# Interface mutations in an antibody Fv designed against a plasmid stabilization system protein

A tryptophan at the start of a helix, just past a glycine turn, marked the largely helical site on the target, a plasmid stabilization system protein.

Target sequence: MQRPLLKYRILPTARIGIDEVRSYIVRTFGWETWRETSAHLQETINHIRQFPESGHVPPELDGFIDERFRQAISGKNRIIYQVKDGTLYVHLVADTRRDLQALLQRIVLRLM

Starting antibody Fv: VH: QVQLVQSGAEVKKPGSSVKVSCKASGYTFTSSSISWVRQAPGQGLEYLGYIEPFFGYSNYNEKFKGRVTITADKSTSTAYMELSSLRSEDTAVYYCARNKYNRKKGKYSNVWGQGTMVTVSS VL: DVVMTQSPLSLPVTLGQPASISCRSSQSLNPELQKQQVNWFQQRPGQSPRRLIYKASTLDSGVPDRFSGSGSGTDFTLKISRVEAEDVGVYYCMQYDLGTLTFGQGTKLEIK

A model of the two together, with the target as the first chain:
Amino acid sequence: MQRPLLKYRILPTARIGIDEVRSYIVRTFGWETWRETSAHLQETINHIRQFPESGHVPPELDGFIDERFRQAISGKNRIIYQVKDGTLYVHLVADTRRDLQALLQRIVLRLM
Amino acid sequence: QVQLVQSGAEVKKPGSSVKVSCKASGYTFTSSSISWVRQAPGQGLEYLGYIEPFFGYSNYNEKFKGRVTITADKSTSTAYMELSSLRSEDTAVYYCARNKYNRKKGKYSNVWGQGTMVTVSS
Amino acid sequence: DVVMTQSPLSLPVTLGQPASISCRSSQSLNPELQKQQVNWFQQRPGQSPRRLIYKASTLDSGVPDRFSGSGSGTDFTLKISRVEAEDVGVYYCMQYDLGTLTFGQGTKLEIK
Repeated sequence: MQRPLLKYRILPTARIGIDEVRSYIVRTFGWETWRETSAHLQETINHIRQFPESGHVPPELDGFIDERFRQAISGKNRIIYQVKDGTLYVHLVADTRRDLQALLQRIVLRLM
Repeated sequence: QVQLVQSGAEVKKPGSSVKVSCKASGYTFTSSSISWVRQAPGQGLEYLGYIEPFFGYSNYNEKFKGRVTITADKSTSTAYMELSSLRSEDTAVYYCARNKYNRKKGKYSNVWGQGTMVTVSS
Repeated sequence: DVVMTQSPLSLPVTLGQPASISCRSSQSLNPELQKQQVNWFQQRPGQSPRRLIYKASTLDSGVPDRFSGSGSGTDFTLKISRVEAEDVGVYYCMQYDLGTLTFGQGTKLEIK
């Protein structure tokens, strides 16, 4: 059985995070490592486009409405996403070791 | 068959803009970056910038920042390079090139478009 | 910015003989990377460029094994063990290790 891929949008906050990850990787490890990381990120995003329920509620959002945000892991990176009206919105991409509480709270406040 | 097919030759006046298209086929358009490179007559290759269509991210050679815009239309599998404020030294063949990393095989592939001649003259 | 300097700029070679093209970067490419981020390209007359070598020494798919690349730091070399008529064209090195992409000025290979 083939599941349809949701439409997707990379939101400005996610583009900023992707740019930060890319800049670090290119400077530290080179362009080929970025291409590997980019391919892995894309595979993960395409997986959640097909299986959006496969992610988990981010621990930083414990106590918020569960259906608003989920996370998936791609190597050393976290992808924070939300499905709304048949579209997958990518809100953040950041290193798994980074403390994202303040950034996630700002995203929630913008949605208010 | 991976192919990049570019728009036709253009003749432009100084001070105008040109927008070159690069239509991709034979692969999933969003799975690869597209780079833009130019070659002035009798000269070597010069990098302009690239785009990652999956993320909508573009990066530019600093020499051209402010004059070059690289975009992609995912619905038509087409990348675009627009160069503004044209000068005679912008006369060149403009190429798009696909750079793909296959994560499962650990290998790269590289495919080039046929080139687009842009002539800037009075 | 990094400047890549090729020598020679013109290389007449007798058919069947070896050829060697040098490329020197103005800055040492990052020694912390395990692989040097230098590509070699061939452009036959009237054609688009074609990549021959990536990561300084890895042959691209479909490239004959008479081509080889070597080097690290500031000095890189492309070799053709036995030049054939189809090898006529211009050869470019390119660095992409330092967050930018820059080409050498090209080496025109001709049959004597």

All structures and mutational effects described here were computed, not measured. Residues were numbered sequentially along each chain, not by an antibody convention.

In the starting model, heavy-chain Tyr50 and light-chain Tyr96 lay against that tryptophan, target Trp31. Heavy-chain CDR-H2 extended aromatic side chains toward target Tyr8, Ile18, Arg22 and Gln42, while CDR-H3 followed the helix from target Glu32 to Glu43. Light-chain CDR-L1 covered the turn at target Phe29 and Gly30. Each round mutated the current lead, initially this design.

## Round 1

Heavy-chain N99L and Y101M with light-chain L101F were predicted to hinder binding severely. Of the original residues, only heavy-chain Tyr101 had consistently met the target, at Arg35 and Glu36. The variant could not be placed reliably and was dropped. Losing the ring may have mattered, as may reshaping either CDR3 loop.

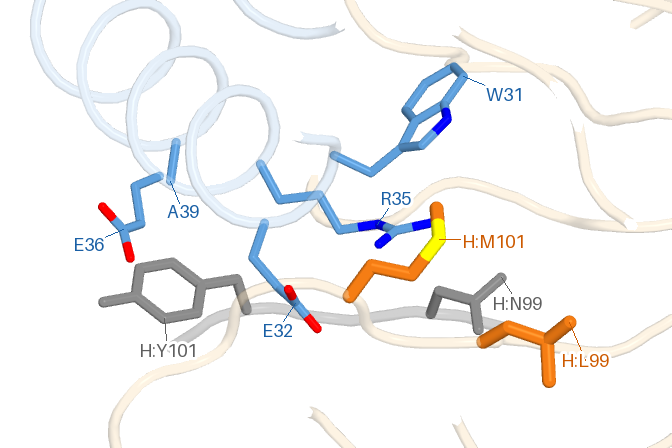
Heavy-chain Y101M and N99L overlaid on the earlier pose near target Arg35 and Glu36, with old side chains gray, new ones orange and target residues blue. Here and below, any dashes link polar atoms that lie close in one sampled model; the text counts only contacts that most of the models share.

## Round 2

Given heavy-chain F55H and Y57R, the antibody was expected to bind far worse, and the current lead stood. Heavy-chain Phe55 had rested on target Ile18, Leu41 and Gln42, and heavy-chain Tyr57 had hydrogen-bonded to target Arg22. No dependable complex emerged, but histidine plausibly suited the hydrophobic patch poorly, and arginine risked repelling target Arg22.

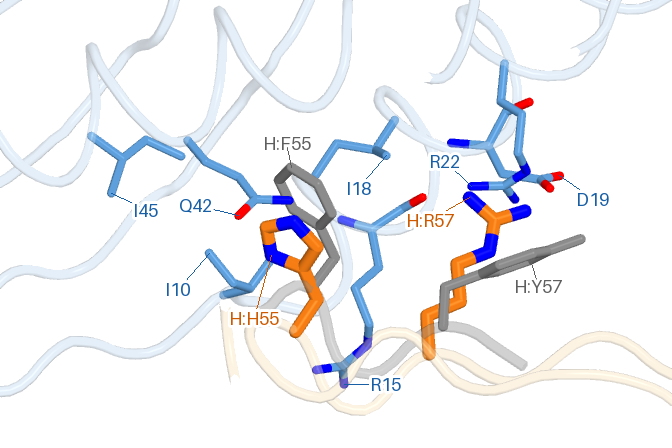
Heavy-chain F55H and Y57R overlaid on the earlier pose near target Ile18, Arg22 and Gln42.

## Round 3

The variant with heavy-chain F54Y and light-chain L33V showed a large loss of predicted affinity and was discarded. Heavy-chain Phe54 had nestled among target Tyr8, Gln42, Ile45 and Asn46, while light-chain Leu33 had covered target Phe29 and Gly30. An added hydroxyl may have crowded the first site, although the variant's placement was too uncertain to tell.

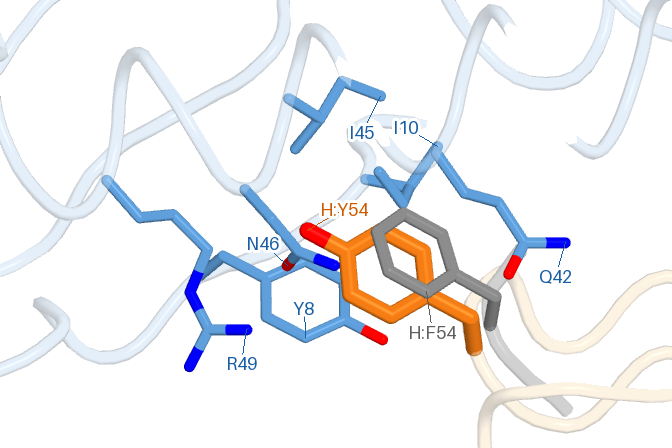
Heavy-chain F54Y overlaid on the earlier pose among target Tyr8, Gln42, Ile45 and Asn46.

## Round 4

The predicted effect of light-chain Y96P and D97H, judged against the current lead, was an improvement, and both were carried forward. In CDR-L3, proline surrendered most of the tyrosine's contact with target Trp31, but histidine reached target Phe29, whereas aspartate had made no lasting contact. New hydrogen bonds joined the light-chain Gly99 backbone to target Trp31 and heavy-chain Tyr108 to target Glu36. The pair may have improved the loop's fit.

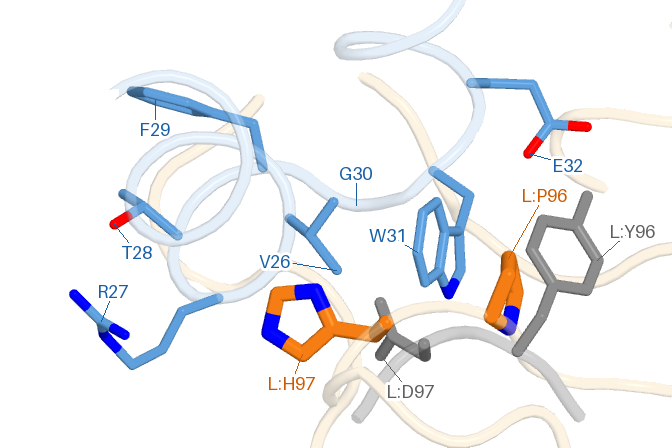
Light-chain Y96P and D97H beside target Phe29, Gly30, Trp31 and Glu32.

## Round 5

Heavy-chain E52W with light-chain N39Y greatly hindered modelled binding and was not retained. Heavy-chain Glu52 had hydrogen-bonded to target Trp34 and Ser38, while light-chain Asn39 had only grazed target Glu32. The new arrangement was unresolved, but bulky rings probably fitted poorly where smaller polar groups had sat.

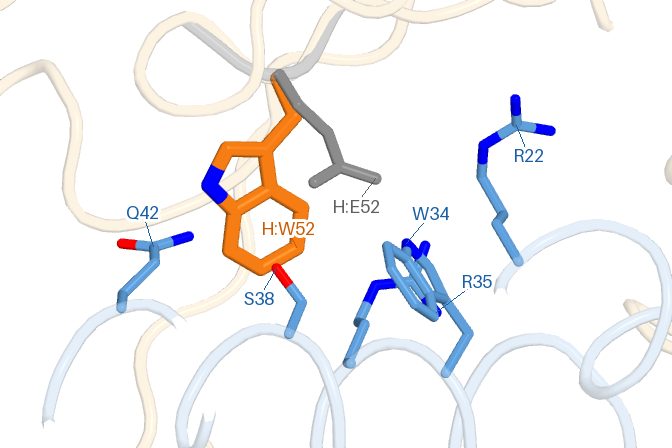
Heavy-chain E52W overlaid on the earlier pose near target Trp34, Arg35 and Ser38.

## Round 6

With heavy-chain Y101N and light-chain G99W, the antibody was predicted to bind much worse, so neither was kept. Asparagine gave up the tyrosine's packing against target Glu36 and merely brushed target Arg35. Tryptophan met target Arg22 but lacked the glycine's backbone hydrogen bond to target Trp31. Heavy-chain Tyr108 also lost its bond to target Glu36, so either mutation could have been responsible.

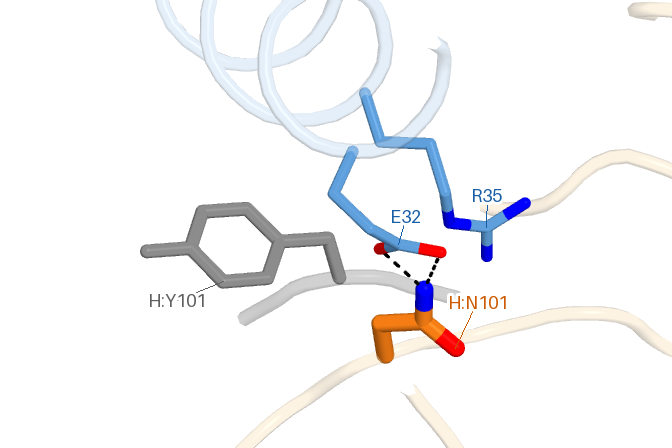
Heavy-chain Y101N near target Glu32 and Arg35, with the earlier antibody overlaid on the new pose.

## Round 7

Heavy-chain Y101R with light-chain L98P produced a steep fall in predicted affinity and was set aside. Heavy-chain Tyr101 had leaned on target Glu36, whereas light-chain Leu98 had no regular partner. Without a trustworthy pose, repulsion from target Arg35 and distortion of CDR-L3 by proline both remained conjectures.

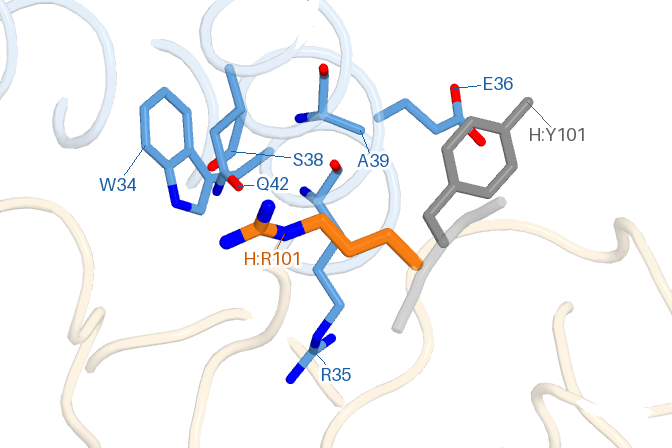
Heavy-chain Y101R overlaid on the earlier pose near target Arg35, Glu36 and Ala39.

## Round 8

The computed effect of heavy-chain T30Q, Y50W and Y57E was a large reduction in binding, leaving the current lead unchanged. The glutamine stayed peripheral, and the tryptophan preserved contact with target Trp31. The glutamate formed a salt bridge with target Arg22 but approached the similarly negative target Asp19. Heavy-chain Glu52 also traded its hydrogen bonds with target Trp34 and Ser38 for bonding to target Gln42. Repulsion and rearrangement may have outweighed the salt bridge.

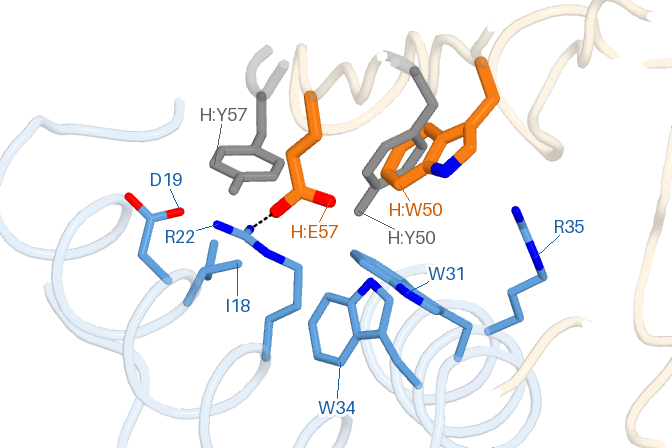
Heavy-chain Y57E and Y50W beside target Asp19, Arg22, Trp31 and Trp34.

## Round 9

Heavy-chain F55Y and Y57D were predicted to hinder binding sharply and were dropped. Heavy-chain Phe55 had contacted target Ile10, Ile18, Leu41 and Gln42, and heavy-chain Tyr57 had spanned target Asp19 and Arg22. The variant had no credible placement. Burying a hydroxyl among aliphatic side chains, or again putting an acid near target Asp19, could have been costly.

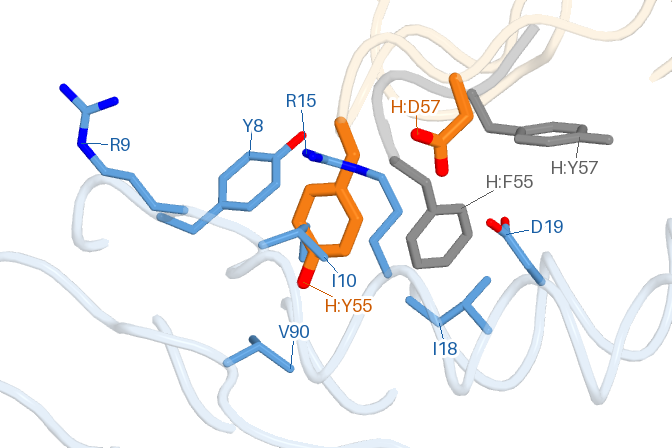
Heavy-chain F55Y and Y57D overlaid on the earlier pose near target Ile10, Ile18 and Asp19.

## Round 10

Given heavy-chain Y50F and G56D with light-chain L33V, the antibody was expected to bind better, and it became the current lead. The contacts did not explain why: before and after, these positions respectively met target Trp31, skimmed target Arg15 and rested on target Phe29. Tolerance of light-chain L33V here suggested that heavy-chain F54Y had been the main liability in round 3.

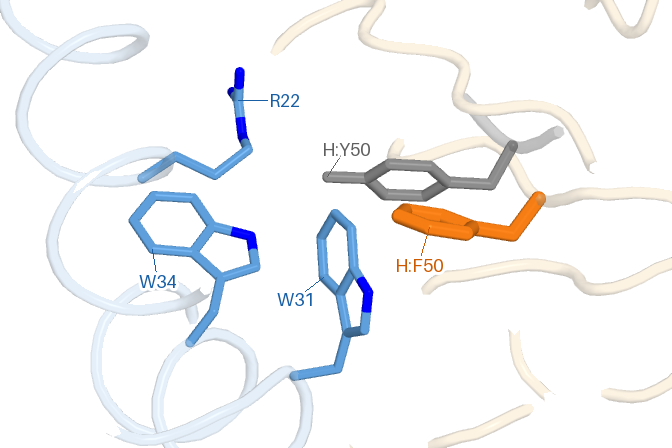
Heavy-chain Y50F beside target Arg22, Trp31 and Trp34.

## Round 11

The variant with heavy-chain F54R and light-chain G99Y suffered a large predicted affinity loss and was discarded. The antibody sat differently on the target. Arginine retained neither the phenylalanine's packing nor its backbone hydrogen bond to target Tyr8, and tyrosine bonded to target His91 where glycine had engaged target Trp31. Either mutation may have removed an anchor.

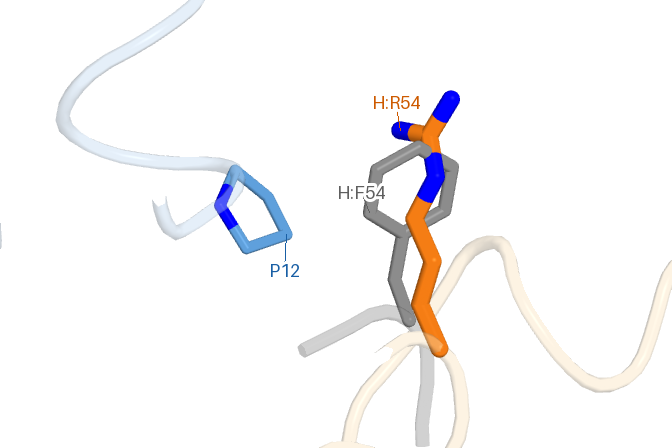
Heavy-chain F54R and target Pro12, with the earlier antibody overlaid on the new pose.

## Round 12

Against the current lead, the modelled effect of heavy-chain F50M, F55L and Y101F was reduced binding, and none was kept. Methionine lost the ring's contact with target Trp31. Leucine held target Ile18 but exchanged target Gln42 for Trp34, while the new phenylalanine kept target Glu36 and added Ala39. Diminished aromatic packing in CDR-H2 was a plausible cause, though it was not tested separately.

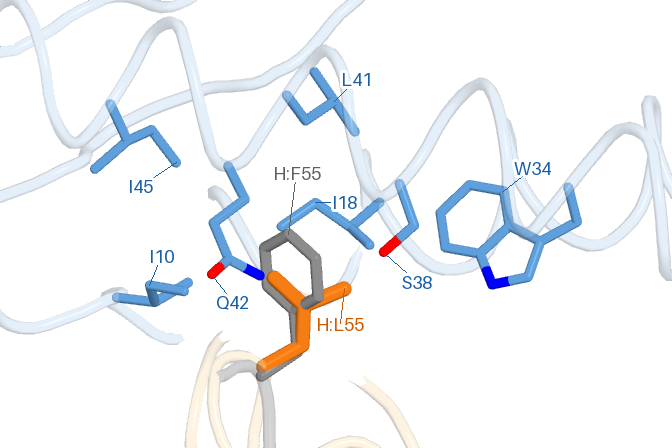
Heavy-chain F55L among target Ile18, Trp34, Leu41 and Gln42.

## Round 13

Heavy-chain S33F with light-chain P96N was roughly binding-neutral in the prediction, and the current lead stayed. In CDR-H1, serine had scarcely reached target Arg35, whereas phenylalanine lay against target Trp34, Arg35 and Ser38. Asparagine loosened the proline's contact with target Glu32, and light-chain His97 lost its backbone hydrogen bond to target Trp31. Gains and losses may have cancelled.

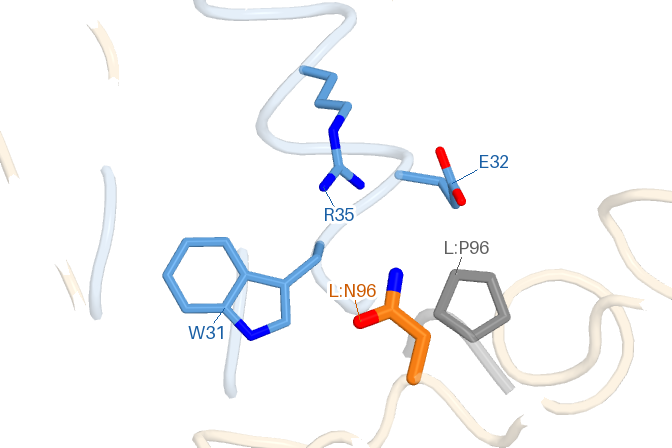
Light-chain P96N beside target Trp31, Glu32 and Arg35.

## Round 14

With light-chain K35N and Q36F, the antibody was expected to bind about as well as before, and neither was adopted. Neither original CDR-L1 residue had held the target. The asparagine only grazed target Thr33 and the phenylalanine found no partner, consistent with positions at the rim of the interface.

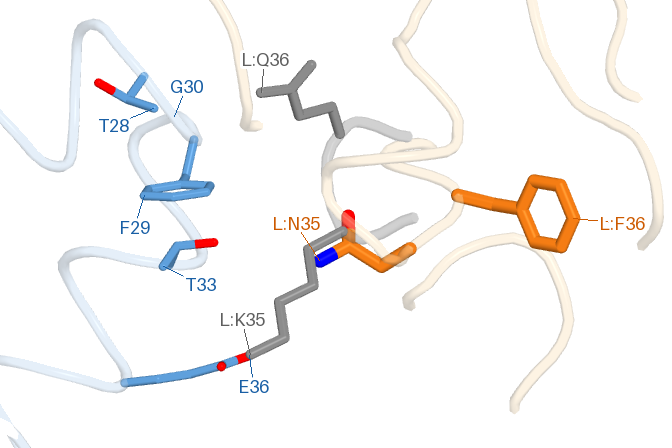
Light-chain K35N and Q36F near target Phe29, Gly30 and Thr33.

## Round 15

Light-chain Q36K and P96N gave approximate parity in predicted affinity and were not carried forward. Lysine brushed target Glu32, which glutamine had not engaged, while asparagine replaced the proline's packing there with glancing contacts. Together with round 13, this suggested that light-chain position 96 did not strictly require proline.

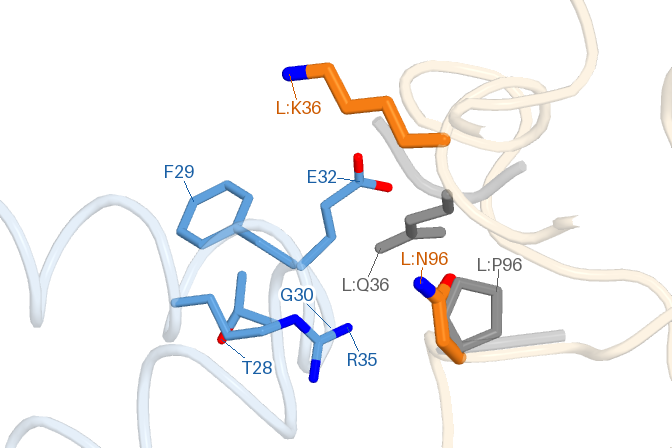
Light-chain P96N and Q36K near target Phe29, Glu32 and Arg35.

## Round 16

The predicted effect of heavy-chain F50Y and light-chain K35E was improved binding, making this variant the current lead. The restored tyrosine kept target Trp31, added packing against target Arg22 and hydrogen-bonded to target Trp34. Heavy-chain Tyr57 gained a hydrogen bond to target Asp19, although the heavy-chain Phe55 backbone lost its bond to target Arg15. Light-chain position 35 remained unengaged, so the hydroxyl offered the more direct explanation, but a longer-range charge effect could not be excluded.

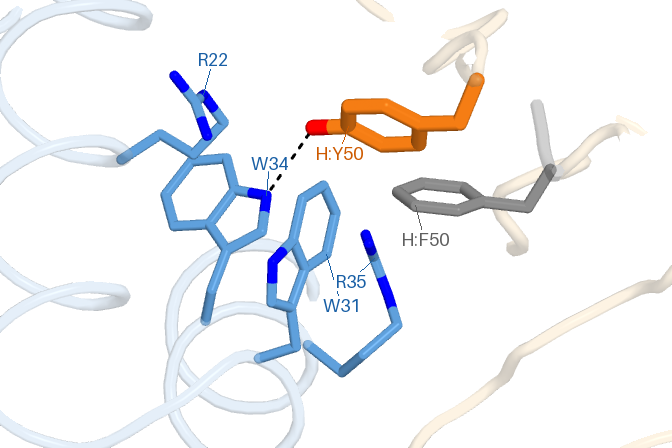
Heavy-chain F50Y beside target Arg22, Trp31 and Trp34.

## Round 17

Heavy-chain S33R with light-chain N39P strongly hindered computed binding, and the current lead was kept. Where serine had lightly touched target Arg35, arginine brought a like charge close. Proline removed the asparagine's hydrogen bond to target Glu32, and heavy-chain Tyr101 lost contact with target Arg35. Repulsion and lost bonding may both have contributed, despite some new contacts elsewhere.

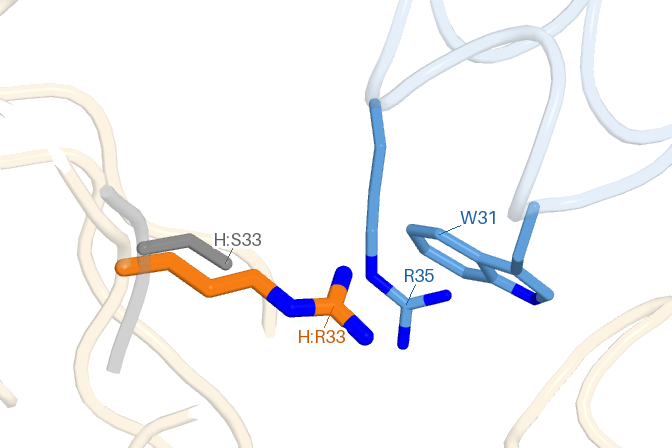
Heavy-chain S33R beside target Trp31 and Arg35.

## The best design and the target's preferences

The round 16 variant ranked highest, with predicted binding far better than that of the start. It carried heavy-chain G56D and light-chain L33V, K35E, Y96P and D97H, and its interface was modelled with confidence.

Final antibody Fv: VH: QVQLVQSGAEVKKPGSSVKVSCKASGYTFTSSSISWVRQAPGQGLEYLGYIEPFFDYSNYNEKFKGRVTITADKSTSTAYMELSSLRSEDTAVYYCARNKYNRKKGKYSNVWGQGTMVTVSS VL: DVVMTQSPLSLPVTLGQPASISCRSSQSLNPEVQEQQVNWFQQRPGQSPRRLIYKASTLDSGVPDRFSGSGSGTDFTLKISRVEAEDVGVYYCMQPHLGTLTFGQGTKLEIK

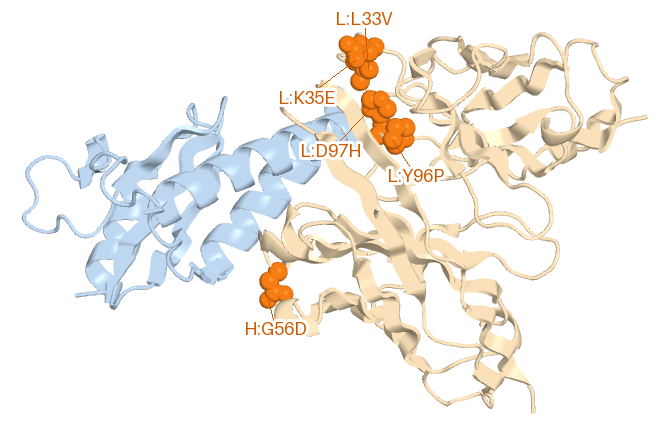
The whole final complex, with the target pale blue, the antibody pale orange and side chains differing from the start as orange spheres.

The predictions favored an aromatic CDR-H2. Heavy-chain Phe54 lay against target Tyr8 and Ile45, and heavy-chain Phe55 against target Ile10, Ile18 and Leu41. Tyrosine suited sites offering both packing and hydrogen bonding: heavy-chain position 50 by target Trp31 and Trp34, and heavy-chain position 57 by target Asp19 and Arg22.

Along the central helix, they favored complementary charges and broad rings. Heavy-chain Glu52 hydrogen-bonded to target Trp34 and Ser38 and paired with target Arg35, heavy-chain Arg103 paired with target Glu43, and heavy-chain Tyr101 and Tyr108 covered target Glu32, Arg35 and Glu36. Near the turn, light-chain Pro96, His97 and Leu101 fitted around target Phe29 to Trp31, partly through backbone hydrogen bonds, while light-chain Asn39, Arg51 and Lys55 gave target Glu32 polar and basic partners.

Light-chain positions 35 and 36 tolerated varied side chains. The predictions disfavored variants that placed acids near target Asp19, arginine near target Arg35, polar groups at heavy-chain positions 54 and 55, nonaromatic residues at heavy-chain positions 50 and 101, or bulky rings at heavy-chain position 52 and light-chain position 99. Because every round combined mutations, each of these single-position preferences remained an inference.